The target was a (2Fe-2S) ferredoxin domain-containing protein from Cryosericum.

Target sequence: MKSLYICMGSACHLKSAQSILDVFRRKIQEHQLEDVVELKGSFCLGMCAEAVPVKVNDTIVHGITVENASEMFDREVMPLIRGA

Starting nanobody, numbered sequentially along its chain: QVQLVESGGGLVQAGGSLRLSCTASGYTVEGRPSAWYRQAPGKERELVAAISDYDEPEYADSVKGRFTISRDNTKNTVSLQMDSLKPEDTAVYYCNALLNDRETLGIDQFWGQGTQVTVSS

Predicted starting complex, target first:
């Protein structure tokens, strides 16, 4: 089982992190990944930016925003969940 | 029900030290991320220090080398040791914990009531 962390970081992107969490939750349910990956919150010291850091085990995925979260899950996050 | 209670705040001279404690009930701190935030009057609440679900600490640049976050699983407590305090550290300090619910895939965030830290020059 892999850990998918969403940074609940600074107040600047708190709402963005929640929206991305919601998208990722739906994606995990749609692809029946509940037994493959555990969705977790984390704290990280982030800058005030639109992009929210996301991590699969030890691999960080940069550039995830509310607008691209669905695409980024399919393109960048899913391969990390299903790989190795 | 989850409760987080902060203690250890107070008035201290610049250069002094304080140790804040956050004691949890209805929630186990072991294996879960916790953090300390602070809010000065007229400013946004900011993340000061965090400890990951696997005991890795992280700090804001403004407090690195002066503050130390730690977890005591036997007392169900997360602490913040604050050394070399500056007037700029004056704020209400809040404990925060994240609880993920594997059944709902939800992540809940819990806050304490806060403890005042005042650093005089």
């Amino acid at each position: 089982m892999k850990s998918l962390y969403i940074c609940m970081g600074s107040a600047c992107h708190l709402k963005s992190a929640q929206s991305i969490l919601d998208v990722f939750r739906r994606k995990i349910q749609e692809h029946q990944l509940e037994d493959v990956v555990e969705l977790k919150g984390s704290f990280c010291l982030g800058m005030c930016a639109e992009a929210v850091p996301v991590k699969v085990n030890d691999t960080i995925v940069h550039g995830i925003t509310v607008e691209n979260a669905s695409e980024m899950f399919d393109r960048e996050v899913m391969p990390l969940i299903r790989g190795a | 029900q989850v409760q987080l209670v902060e203690s250890g705040g107070g008035l201290v001279q610049a250069g002094g030290s304080l140790r804040l404690s956050c004691t949890a009930s209805g929630y186990t701190v072991e294996g879960r991320p916790s953090a300390w935030y602070r809010q000065a009057p007229g400013k946004e609440r900011e993340l000061v220090a965090a400890i990951s679900d696997y005991d890795e600490p992280e700090y804001a640049d403004s407090v690195k080398g002066r503050f130390t976050i730690s977890r005591d699983n036997t007392k169900n407590t997360v602490s913040l040791q604050m050394d070399s305090l500056k007037p700029e550290d004056t704020a209400v300090y809040y404990c925060n914990a994240l609880l993920n619910d594997r059944e709902t895939l939800g992540i809940d965030q819990f806050w304490g009531q806060g403890t005042q830290v005042t650093v005089s020059s």

Every structure and outcome here reflects a computer model's view of the interface, not a laboratory measurement.

The first round changed the binder's proline 33 to tyrosine (CDR1), tyrosine 54 to aspartate (CDR2) and asparagine 96 to tyrosine (CDR3). Pro33 and Asn96 had rested against the target's Phe43, while Tyr54 grazed its Tyr5. Predicted affinity went down. No reliable binding mode emerged, perhaps because two new rings crowded the space for Phe43.

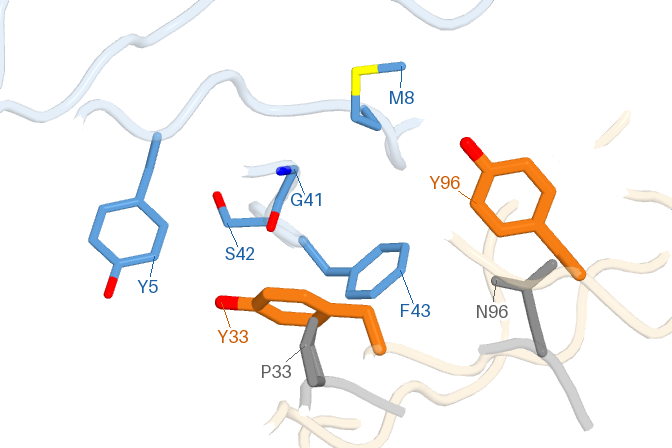
Proline 33 and asparagine 96 to tyrosine, with old side chains gray, new ones orange and target residues, including Phe43, blue. Here and below, any dashes link polar atoms that lie close in one sampled model; the description keeps to bonds found in a majority of the models.

Round two changed aspartate 53 to isoleucine (CDR2) and arginine 102 to leucine (CDR3). Asp53 had hydrogen-bonded to the target's Tyr5 and formed a salt bridge with its Lys40; Arg102 lay against its Glu38. Modelled binding deteriorated sharply. The binder could not be placed with confidence, plausibly because hydrocarbon side chains suited these polar partners poorly.

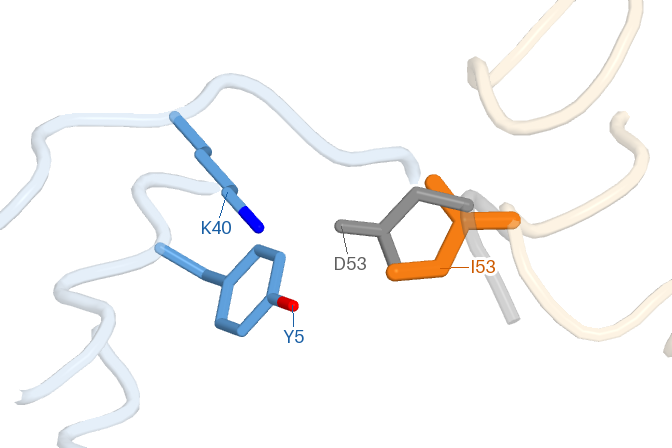
Aspartate 53 to isoleucine, beside target Tyr5 and Lys40.

Round three changed both arginine 102 and isoleucine 107 to tryptophan in CDR3. Arg102 had met target Glu38, and Ile107 had nestled among target Leu21, Leu39, Lys40 and Gly41. Predicted binding trailed that of the incumbent, still the starting design. The geometry became uncertain; an indole may have been too large for the site around position 107.

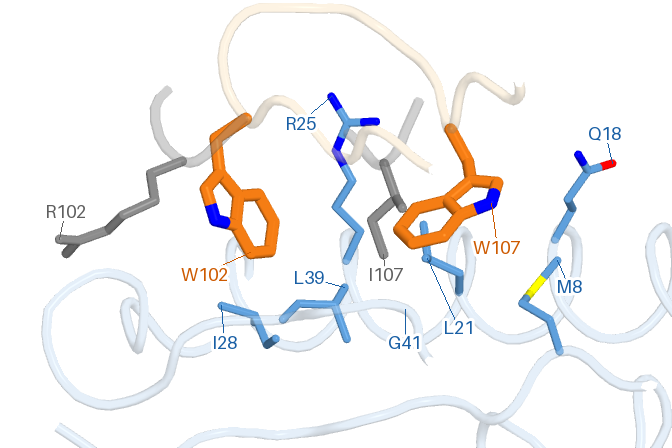
Arginine 102 and isoleucine 107 to tryptophan, near target Leu21, Arg25 and Leu39.

Round four changed glutamate 56 to arginine (CDR2) and asparagine 100 to serine (CDR3). Glu56 had no lasting target contact, whereas Asn100 hydrogen-bonded to target Glu38 and leaned on Lys40. Predicted affinity went up, and both replacements were kept. Arg56 found no steady partner, and Ser100 only brushed target residues 39 to 41. Elsewhere, the binder's Tyr37 reached target Gly9, and its Gln109 hydrogen-bonded to the backbone of target Met8, suggesting that the nanobody had settled differently.

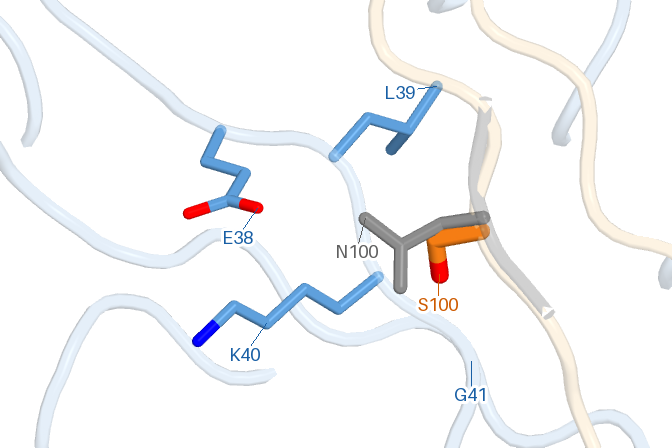
Asparagine 100 to serine, beside target Glu38 through Gly41.

Round five changed aspartate 53 to serine and, in CDR3, threonine 104 to histidine. Asp53 had held target Tyr5 and Lys40, while Thr104 skimmed Arg25. Computed binding deteriorated. His104 remained marginal, Ser53 kept only a faint touch on Tyr5, and the contacts recently gained by binder Tyr37 and Gln109 disappeared. Loss of the carboxylate's charge and reach was the likelier cause.

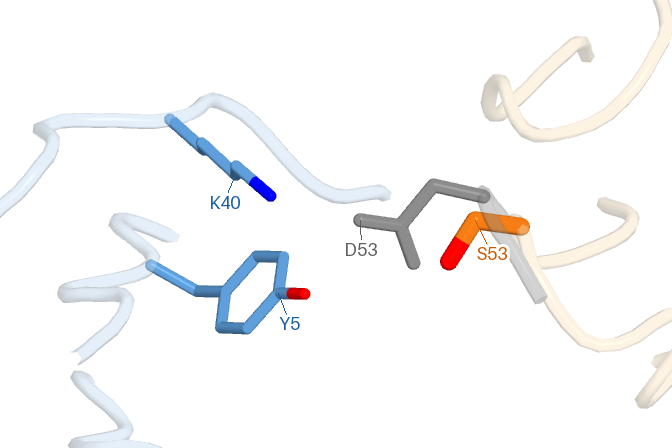
Aspartate 53 to serine, with target Tyr5 and Lys40.

Round six changed glutamate 58 to asparagine (CDR2) and leucine 98 to aspartate (CDR3). Glu58 had lain against target Leu45, and Leu98 had covered target Met8, Gly41, Ser42 and Phe43. Predicted binding trailed far behind the incumbent's. No dependable arrangement was found, probably reflecting the cost of stripping water from a carboxylate against a largely nonpolar patch.

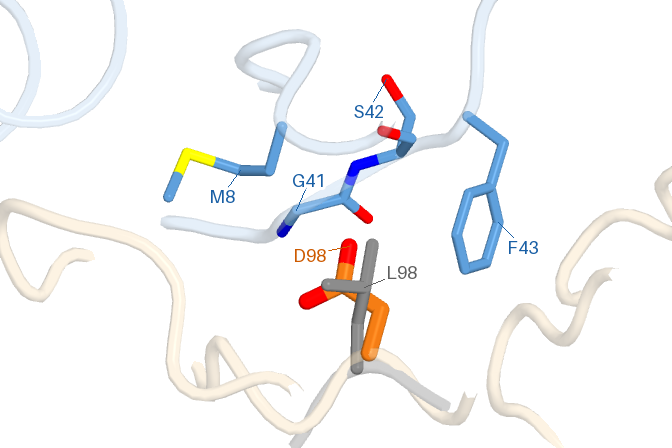
Leucine 98 to aspartate, overlaid on the earlier pose, with target Met8 and Phe43.

Round seven changed asparagine 96 to glycine and leucine 105 to glutamate, both in CDR3. Asn96 had flanked target Phe43; Leu105 lay along a target helix at Arg25, Ile28 and Gln29, its backbone hydrogen-bonded to Arg25. Expected affinity went down. Gly96 scarcely reached Phe43, Glu105 retained only the Arg25 interactions, and binder Arg102 left target Glu38. Thinner packing at either replaced position could explain the decline.

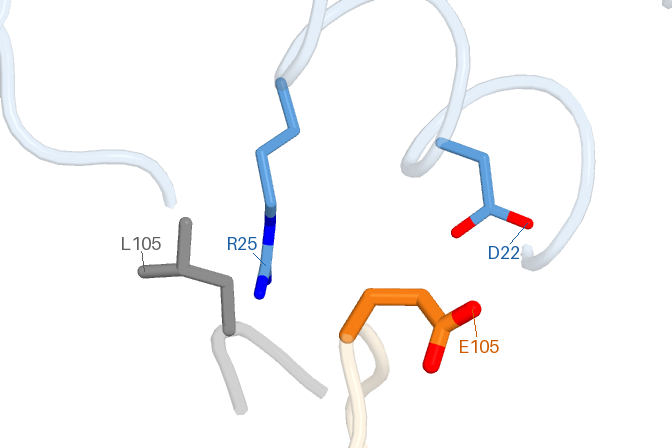
Leucine 105 to glutamate near target Asp22 and Arg25, with the old binder overlaid on the new pose.

Round eight paired leucine 105 to glutamate with arginine 102 to lysine, altering the residues that met the target's helix and its Glu38, respectively. Modelled binding deteriorated. Lys102 gained a salt bridge to Glu38, but Glu105 merely grazed target Gln18, Leu21 and Asp22. The new ion pair apparently could not make up for the leucine's lost grip.

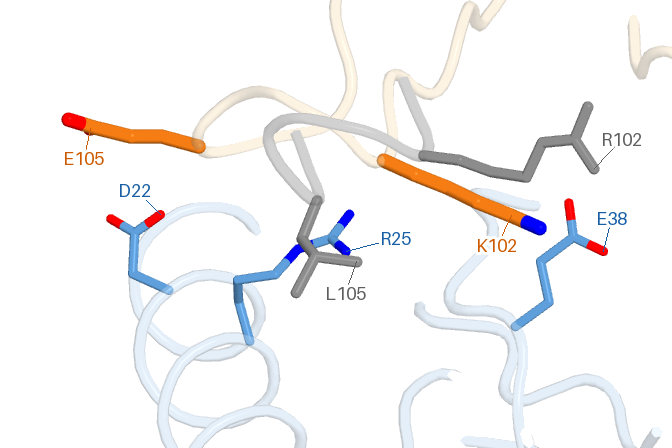
Leucine 105 to glutamate and arginine 102 to lysine near target Asp22, Arg25 and Glu38, with the old binder overlaid on the new pose.

Round nine changed arginine 32 to valine (CDR1) and isoleucine 107 to valine. Arg32 had no stable target partner, while Ile107 now touched target Met8, Leu21, Lys40 and Gly41. Predicted binding surpassed the incumbent's, and both replacements were carried forward. Val32 stayed uninvolved, Val107 kept all those contacts except Gly41, and binder Leu105 lost its hydrogen bond to target Arg25. Valine seemed large enough for the site, but the contacts did not explain the gain.

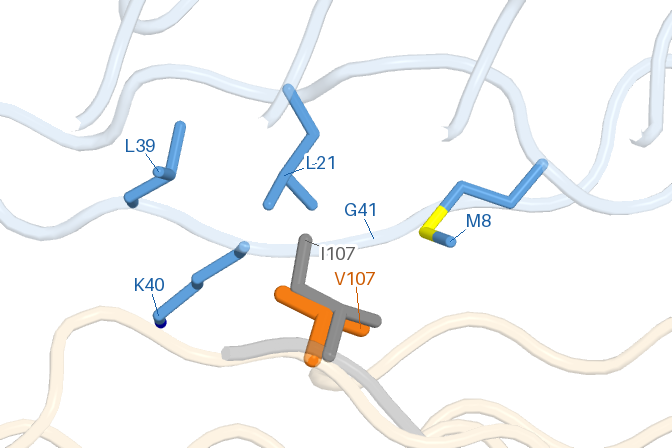
Isoleucine 107 to valine, among target Met8, Leu21 and Lys40.

Round ten changed leucine 98 to aspartate, threonine 104 to isoleucine and leucine 105 to glycine. Leu98 had covered the patch around target Phe43, Thr104 had brushed target Arg25, and Leu105 had rested on the helix. Predicted affinity fell steeply. No convincing complex remained, as might follow from charging one hydrophobic anchor and deleting another.

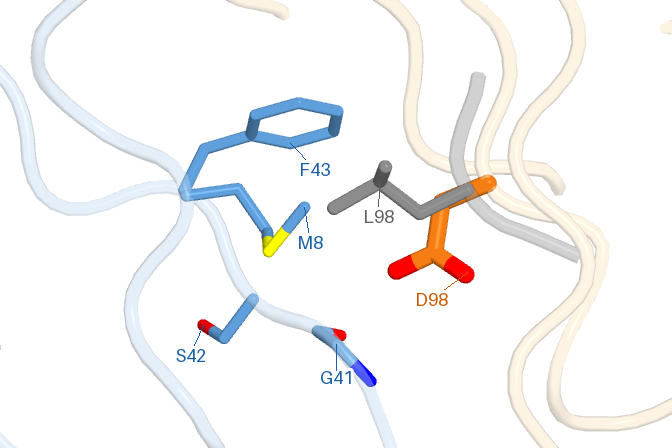
Leucine 98 to aspartate, facing target Met8, Gly41, Ser42 and Phe43.

Round eleven changed threonine 28 to serine, serine 52 to aspartate and leucine 99 to valine, one in each CDR. None had touched the target consistently. Computed binding improved, and all three joined the incumbent. The new residues made no steady contacts either, so any effect was presumably indirect, perhaps through loop shape.

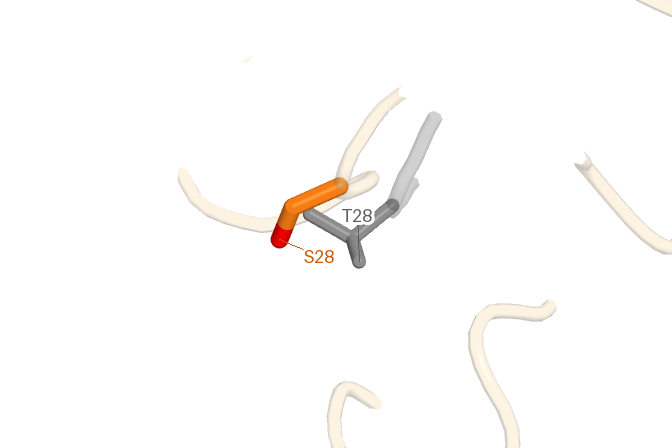
Threonine 28 to serine, with no target residue near enough to draw.

Round twelve changed leucine 98 to glutamate and serine 100 to valine. Leu98 still lay against target Met8 and Gly41 through Phe43, and Ser100 by now hydrogen-bonded to the backbone of target Leu39. Predicted binding fell far short of the incumbent's. The binder had no well-defined placement. An acid at 98 was again suspect, although losing the serine hydroxyl may have contributed.

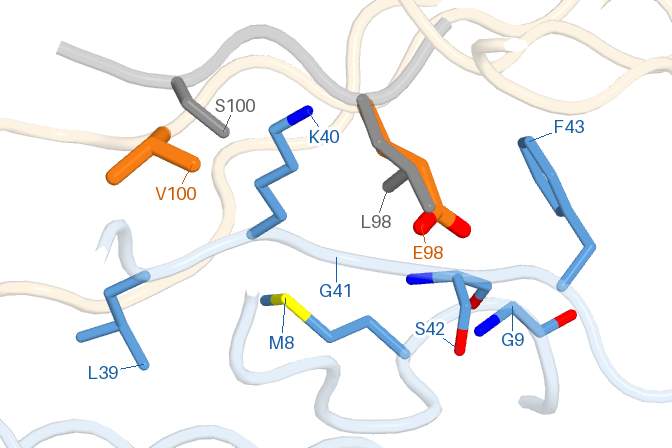
Leucine 98 to glutamate and serine 100 to valine, overlaid on the earlier pose, with target Met8, Leu39 and Phe43.

Round thirteen changed tyrosine 54 to phenylalanine and leucine 105 to tyrosine. Tyr54 had grazed target Tyr5, and Leu105 sat on the helix, again hydrogen-bonded to target Arg25. Expected affinity went down. Phe54 still grazed Tyr5. Tyr105 touched target Arg25, Ile28, Glu38 and Leu39 and hydrogen-bonded to the Val37 backbone, but gave up Gln29 and the Arg25 bond. Binder Arg102 also lost Glu38, so the larger ring may have displaced useful interactions.

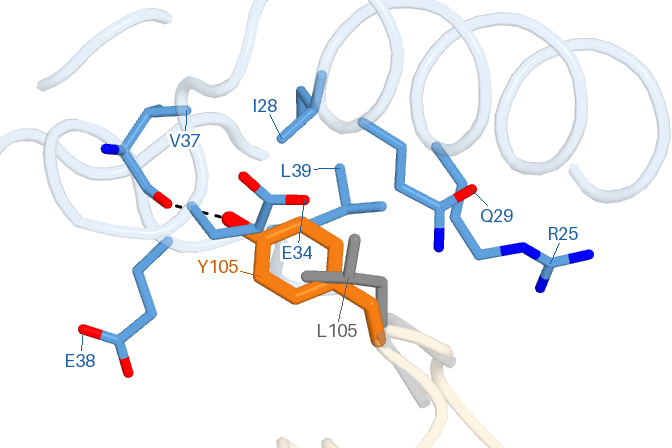
Leucine 105 to tyrosine, among target Arg25, Ile28, Val37 and Glu38.

Round fourteen changed proline 33 to threonine, arginine 102 to phenylalanine and threonine 104 to leucine. These had met target Phe43, Glu38 and, faintly, Arg25, with Arg102 also hydrogen-bonding to the backbone of target Glu34. Modelled binding deteriorated greatly. Thr33 and Phe102 preserved the packing, and the Leu104 backbone bonded to Arg25, but the Glu34 bond vanished, as did that from binder Gln109 to target Met8. Those polar losses may have accounted for part of the drop.

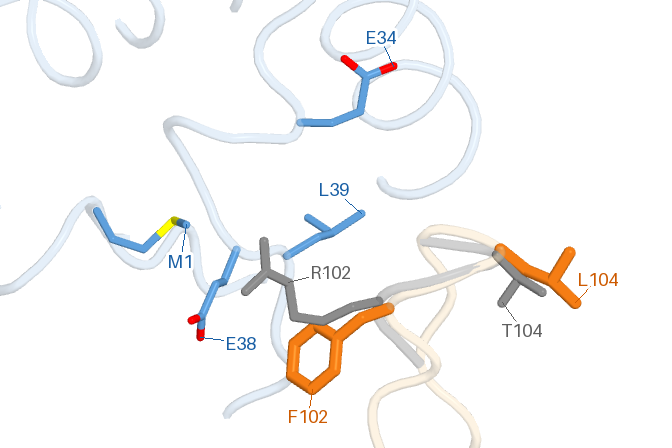
Arginine 102 to phenylalanine and threonine 104 to leucine, near target Glu34 and Glu38.

Round fifteen changed aspartate 101 to asparagine, glutamate 103 to arginine and glycine 106 to arginine, all in CDR3. Only Gly106 had kept even light contact, with target Arg25. Predicted binding surpassed the incumbent's, and all three were retained. Asn101 and Arg103 found no regular partners, while Arg106 sat near the like charge of Arg25. The loop had become more positive, but its contacts left the improvement unexplained.

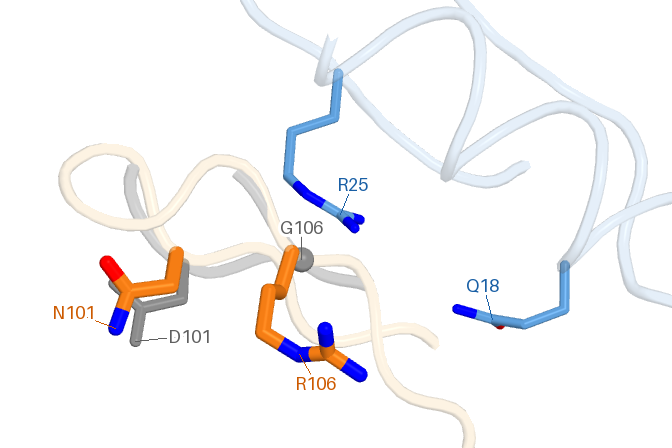
Glycine 106 to arginine and aspartate 101 to asparagine, with target Gln18 and Arg25.

Round sixteen changed asparagine 96 to serine and valine 107 to alanine. Asn96 had bordered target Phe43, and Val107 had fitted among target Met8, Leu21, Leu39 and Lys40. Predicted affinity went down sharply. Ser96 still met Phe43, but Ala107 only skimmed its surroundings, and binder Ser100 and Gln109 lost their hydrogen bonds to the target backbone. Alanine was probably too small to hold the loop in place.

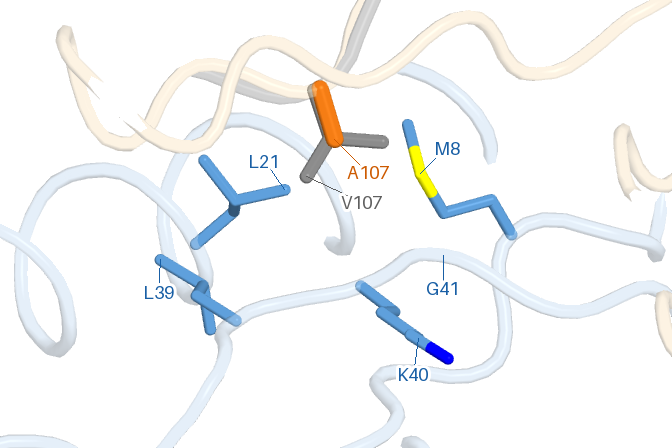
Valine 107 to alanine, among target Met8, Leu21, Leu39 and Lys40.

The best design came from round fifteen and also carried the replacements of rounds four, nine and eleven. It was predicted to bind far better than the start, with a confidently modelled interface.

Final sequence: QVQLVESGGGLVQAGGSLRLSCTASGYSVEGVPSAWYRQAPGKERELVAAIDDYDRPEYADSVKGRFTISRDNTKNTVSLQMDSLKPEDTAVYYCNALVSNRRTLRVDQFWGQGTQVTVSS

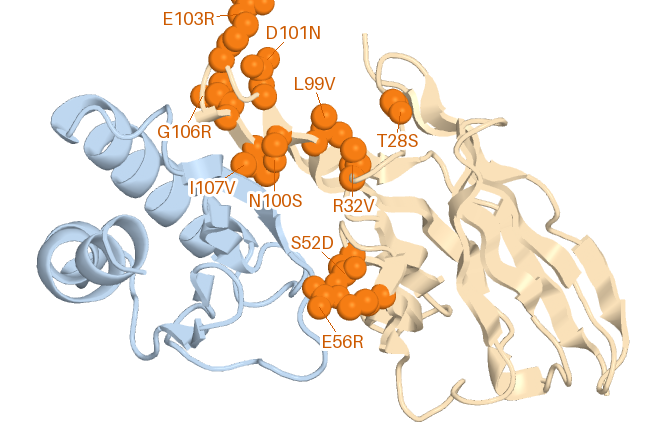
The final complex, with the target pale blue, the binder pale orange and side chains that differ from the start as orange spheres.

The predictions favored a binder that surrounded the target's Phe43 with Pro33, Ala35, Tyr37, Leu47, Ala50, Asn96 and Leu98, drawing on framework and loops alike. They preferred medium-sized aliphatic anchors in CDR3: leucine at 98, leucine at 105 against the helix, and valine at 107 beside target Met8 and Leu21. Around these, the favored polar contacts ran from binder Asp53 to target Tyr5 and Lys40, from Arg102 to target Glu38, and from Ser100 and Gln109 to the target backbone.

The predictions disfavored variants with acids at 98 or 105, glycine or tyrosine at 105, alanine or tryptophan at 107, uncharged residues at 53 or 102, or a replaced Asn96. Because replacements always came in groups, each preference remained an inference. Every predicted gain preserved the hydrophobic anchors' character and included changes at positions with no steady target contact.